Minibinder substitutions against a pyosin/cloacin translocation domain-containing protein

A lone tryptophan, set among helices and loops, marked the binding site on this pyosin/cloacin translocation domain-containing protein from Gammaproteobacteria. All structures and binding outcomes here were predictions, with no experimental measurements behind them.

Target sequence: MNLRRAWTEATPLPAHEPPNYKDCIYCFPPESGLPPLYVVFNSPYPGATTIGIYSGRPYNPEKAGGAIERLDWREARITADGVELVKLHVSRFLPSDANKVMIDRLEKILQGTLQTTDIDKRFFTHEIRELERFRALGIADKILPTDRGEAWNNTHAATLEDYQLGSDATLLYTTEALEADAIQLERENP

Starting binder sequence: MSLKEQLVMFINFMGMMAPFRAEYVKRLMKKKKIKDPEKQLKFLRKRYPNNFGLFLKTYGLEDPFE

Backbone model:
Amino acid sequence: MNLRRAWTEATPLPAHEPPNYKDCIYCFPPESGLPPLYVVFNSPYPGATTIGIYSGRPYNPEKAGGAIERLDWREARITADGVELVKLHVSRFLPSDANKVMIDRLEKILQGTLQTTDIDKRFFTHEIRELERFRALGIADKILPTDRGEAWNNTHAATLEDYQLGSDATLLYTTEALEADAIQLERENP
Amino acid sequence: MSLKEQLVMFINFMGMMAPFRAEYVKRLMKKKKIKDPEKQLKFLRKRYPNNFGLFLKTYGLEDPFE
């Protein structure tokens, strides 16, 4: 994973141009200054109307729990109350060893036995912001809606956009967390 | 629904369990040079049969290959 720091200061980074011209009804040259216009046909993401500029994910920003903000994960302060919000949000999903690894990291950071990394800050802020979006949609804590993933996809994509992040797994998860997930997948599917 | 739609729904279902799983399975299929959506869905069904079963149950779907 590489941070894209220089690109945020001067011009929009071309690496996050619209990722798939096949989904674009009106794609304008970058020099025009016009944003691309998408209509996502036959998408299995229920109700998707656009593709995230940074994430590349189809989603519906009108059903993502509020407008896209311009947030900065570097400003994160990992607190005990914040870690409890992370745990709360994670609890709505099926068990994830990757999330357990990341939460165990956050607890050690609170104890002062582990140094905070950029990955920890991104994971922490992402989970809390996604929870905020779930709450804004009126979804009760710990509840995963039976909507075939619509609320999760919309809020997950919008949260990545809030922080100008792509979908690269290494942005939110350490190598150890990714390894734990690989082991979990093998254990669950012998 | 079409097999391609079920494929993408299953990939999204995997991502809901762990967000990076969607990219992981896409990279795996690319590495294995499996490009046809029907073959991709069959591959994932065989590779992750318990996750596929849970996907079908969670969304009330029938197995398209029975």

In the 66-residue starting binder, P19 lay against that tryptophan, target W152. Binder R21 and R47 formed salt bridges with target D181 and E186, respectively, and the binder's fourth helix began beside target E188 and N189. Each mutant was made from, and compared with, the best design up to that point, called the working design.

1. A18M improved predicted binding. The binder's loop alanine had only grazed target D181, whereas methionine reached A98, Y173, L178 and D181, probably filling a partly hydrophobic recess. The binder also shifted, and its R21 gained a salt bridge with target E188. This mutant became the working design.

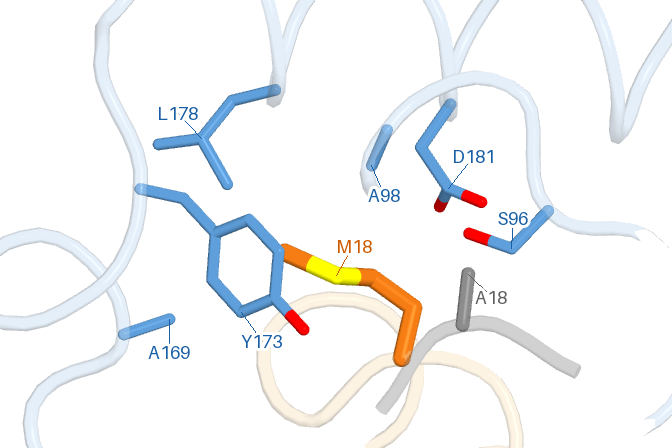
A18M near target A98, Y173, L178 and D181, with the old side chain gray, the new one orange and target residues blue. These views use one predicted model apiece and draw its polar contacts as dashes; the text counts only contacts that most of the models share.

2. M16R, R21L and R47P together were expected to reduce affinity sharply. Binder M16 had rested on target L144 and W152, while R21 and R47 had paired with acidic residues. The mutant could not be placed reliably. Lost salt bridges, charge on a hydrophobic patch and proline in a helix were all plausible causes.

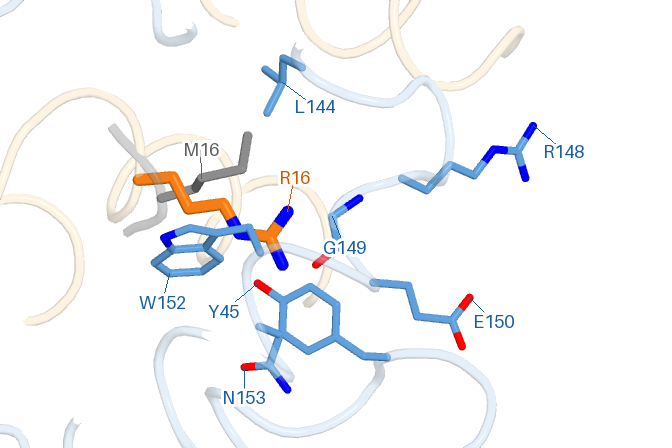
M16R overlaid on the earlier pose, near target L144, R148 and W152.

3. Combining N12D, M18N and R21F gave a far poorer predicted binder. No dependable pose emerged. The substitutions altered the contact with target Y45, shortened the side chain facing Y173 and L178, and removed the positive charge beside D181 and E188. Any of these could have contributed.

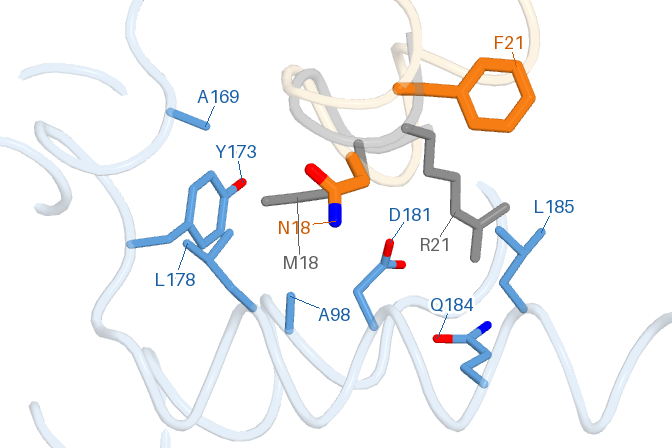
M18N and R21F overlaid on the earlier pose, near target Y173, L178, D181 and L185.

4. V8F left predicted binding essentially unchanged. Both side chains, in the binder's first helix, lay against target P44. Although the pose moved, the larger ring apparently added little, and the working design kept valine.

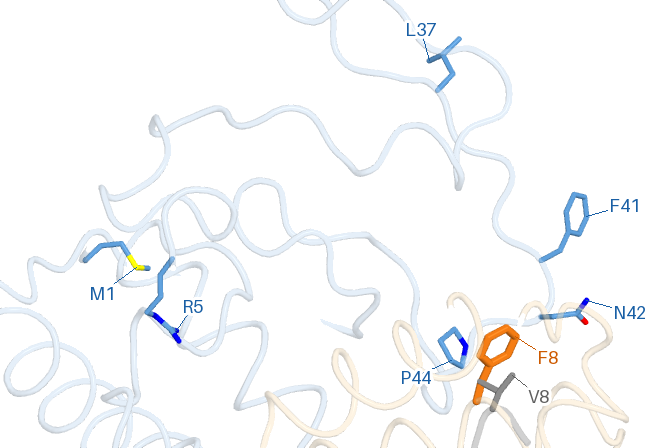
V8F near target L37, F41 and P44.

5. M16R, M18D and R21F were computed to be strongly unfavorable as a set. Both binder methionines had covered hydrophobic target residues, including W152 and L178, which probably suited charged replacements poorly. The arginine paired with target D181 and E188 was also gone, and the binder's placement became uncertain.

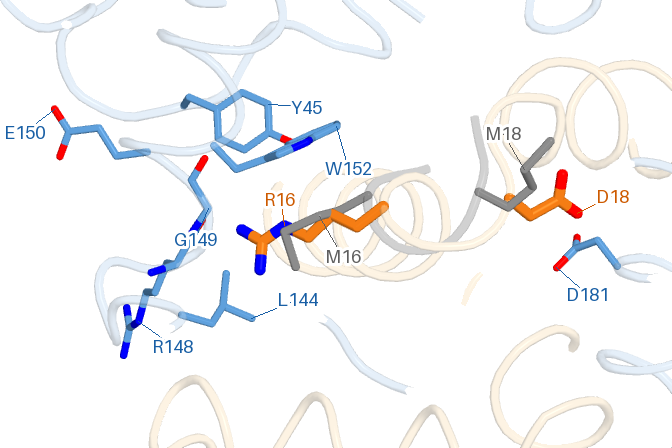
M18D and M16R overlaid on the earlier pose, near target L144, W152 and D181.

6. With N12S, M18N and K57S, predicted binding was reduced. Binder S12 still met target Y45, and position 57 had no stable contact before or after. N18 kept target D181 but lost A98, Y173 and L178, making lost hydrophobic packing the likeliest explanation, though it was not isolated.

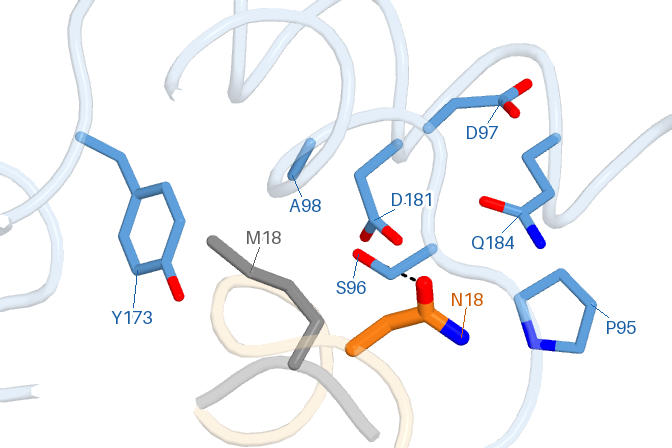
M18N near target A98, Y173 and D181.

7. The K26R and L54W mutant was a poorer predicted binder. Neither residue at binder position 26 engaged the target steadily, and W54 met target L94 as leucine had. The bulky ring may have driven the accompanying shift, which cost hydrogen bonds from binder N51 to target E188 and from the binder's Y59 backbone to target R148.

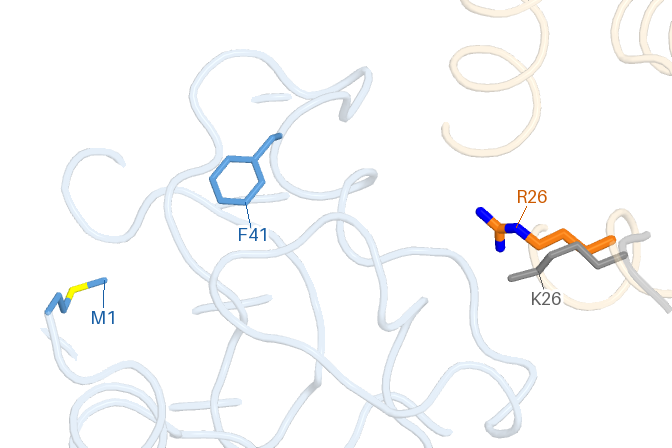
K26R near target M1 and F41.

8. N50L was expected to reduce affinity greatly. Near the start of the binder's fourth helix, asparagine had hydrogen-bonded to the backbone of target E188. Leucine touched that residue but could not supply the bond. Binder R21 and N51 also lost their polar links to E188, suggesting that N50 held a wider network in place.

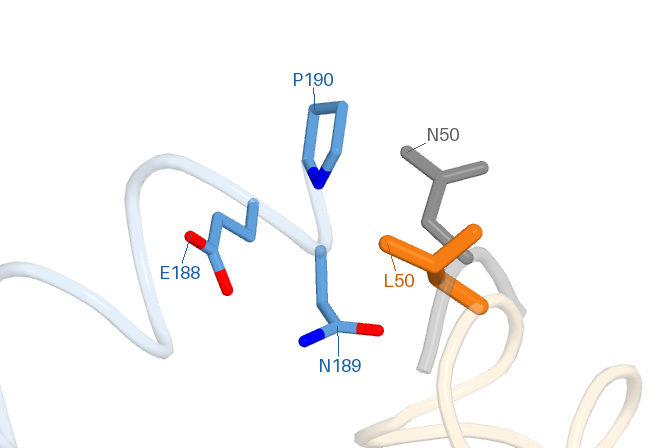
N50L near target E188, N189 and P190.

9. K26D was computed to be unfavorable. Lysine in the binder's second helix had lacked a stable partner, whereas aspartate touched target L37 in a shifted pose. A carboxylate beside leucine may have been a poor match, and the backbone hydrogen bond from binder Y59 to target R148 was lost again.

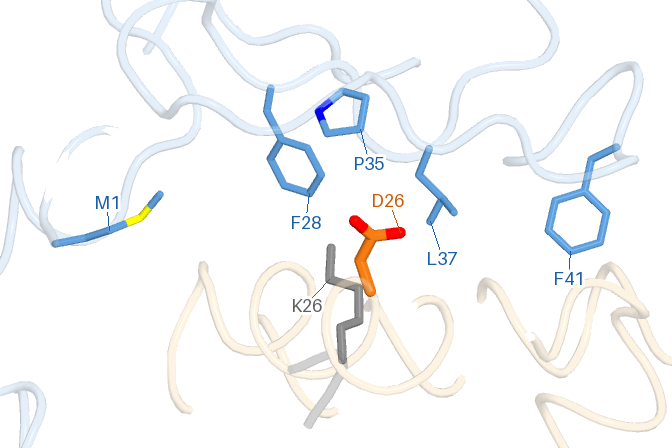
K26D near target P35, L37 and F41.

10. M18D reduced predicted binding severely. Methionine had nestled against target A98, Y173, L178 and D181, and with aspartate no reliable pose remained. A short, acidic side chain presumably gave up that packing while repelling D181. This substitution alone could have accounted for the outcome of mutant 5.

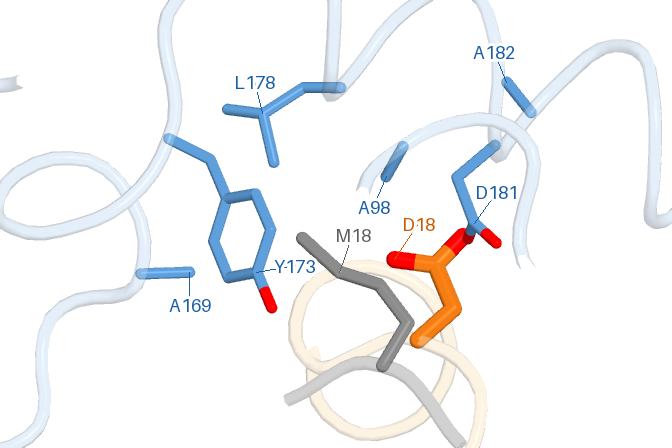
M18D overlaid on the earlier pose, near target A98, Y173, L178 and D181.

11. V8F, F20N and P49R were together expected to enhance affinity. Binder positions 8 and 20 kept their contacts with target P44 and L178. P49 had leaned on target N189, and R49 now made a backbone hydrogen bond to it, possibly because replacing proline freed the backbone. V8F alone had been neutral, which pointed toward the other substitutions without separating them. All three entered the working design.

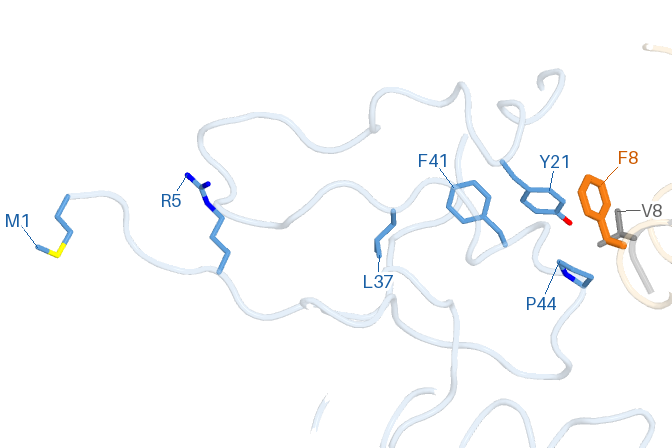
V8F near target L37, F41 and P44.

12. F8V, M18A and N20F produced a much poorer predicted binder. Binder V8 still met target P44, and F20 added A169, Y173 and D181 to its L178 contact. However, A18 lost target A98 and Y173 and only brushed D181. In light of mutant 1, removing methionine was probably the main cost.

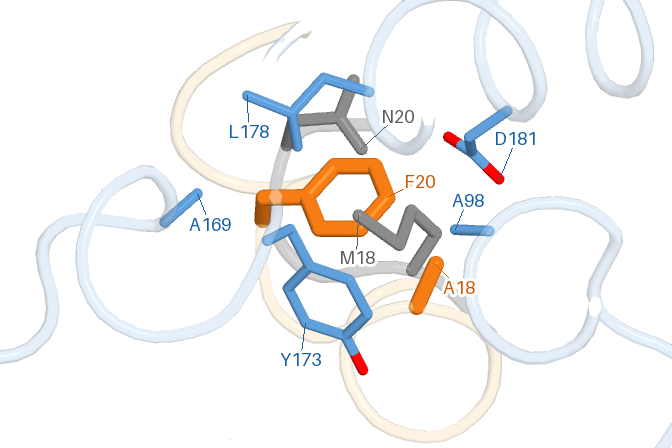
N20F and M18A near target A98, A169, Y173, L178 and D181.

13. Predicted binding was greatly reduced by M1L, M16L and R21L. Binder M1 had scarcely reached target R148, but M16 had fitted against F93, L144 and W152, and R21 had bridged D181 and E188. The mutant had no trustworthy pose. Leucine could not replace the salt bridges, and its branched shape may have fitted position 16 less well.

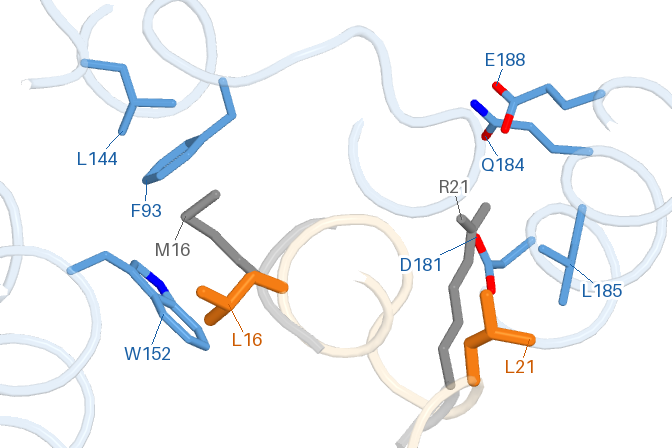
M16L and R21L overlaid on the earlier pose, near target F93, W152, D181 and E188.

14. M17D with N20F was computed to be strongly favorable. Binder loop position 17 traded contact with target L94 for packing against F93 and a hydrogen bond to N99, despite the nearby negative charges of E127 and E130. F20 spread across target A98, A169, Y173, L178 and D181, while M18 moved to L94 and S96. Phenylalanine had occupied position 20 in earlier designs, so the gain may have depended on its combination with D17. Both substitutions were carried forward.

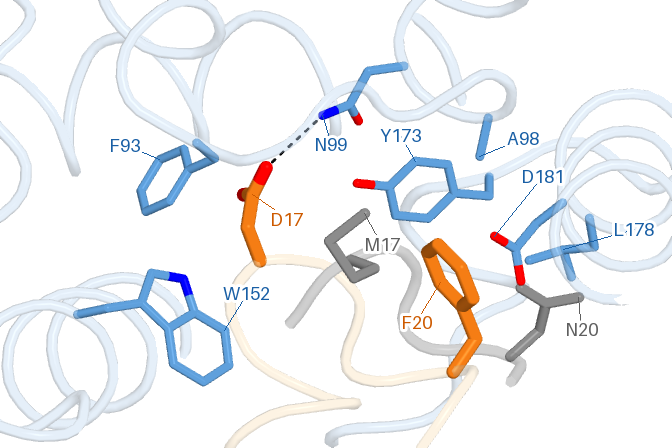
N20F and M17D near target F93, N99, Y173 and L178.

15. N12D plus R21F was expected to reduce affinity substantially. Binder N12 had lain against target Y45, and R21 had combined packing on D181 and L185 with salt bridges to D181 and E188. No convincing pose was found. The lost charge pairing was a likely cause, although N12D could have contributed.

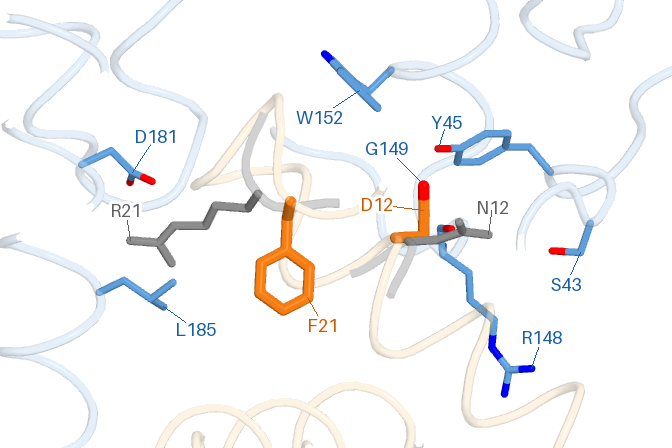
R21F and N12D overlaid on the earlier pose, near target Y45, D181 and L185.

16. After I11V, predicted binding was about the same. Neither side chain at this position in the binder's first helix contacted the target consistently, which probably explained the tolerance. The working design kept isoleucine.

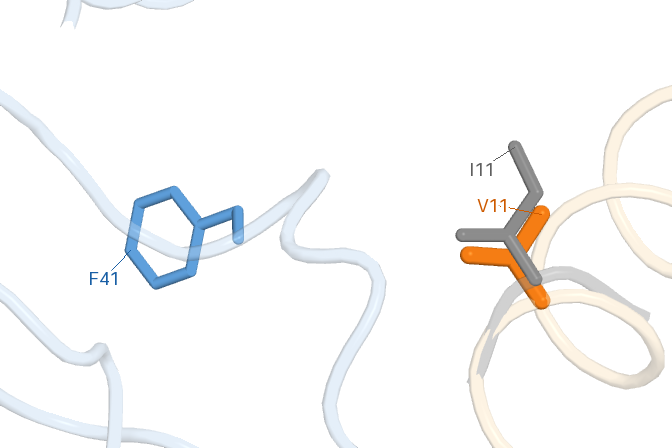
I11V near target F41.

Mutant 14 was the best design overall, a far better predicted binder than the start, with a confidently modelled interface. It carried V8F, M17D, A18M and P49R, and position 20 had returned to its original phenylalanine.

Final binder sequence: MSLKEQLFMFINFMGMDMPFRAEYVKRLMKKKKIKDPEKQLKFLRKRYRNNFGLFLKTYGLEDPFE

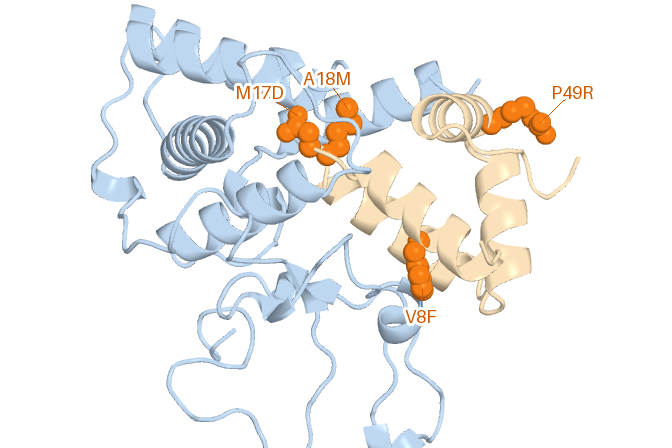
The final complex, with the target pale blue, the binder pale orange and side chains that differ from the start as orange spheres.

Overall, the predictions favored an interface built around binder residues 16 to 21. Hydrophobic side chains covered much of it, with M16 on target F93, L144 and W152, M18 on L94 and S96, and aromatic F20 on the surface around Y173 and L178. Alongside F20, the predictions favored D17, a hydrogen-bond acceptor for target N99. The target's acidic end was best matched by positive R21 beside D181 and E188, and by hydrogen bonds from binder residues 49 to 51 to E188 and N189.

Single substitutions gave the clearest warnings, against alanine or aspartate at binder position 18, leucine in place of the polar N50, and aspartate at 26. Replacing M16 or R21 always accompanied a large loss of predicted binding, although neither was changed alone. Added bulk at position 8 and a smaller side chain at 11 made little difference on their own.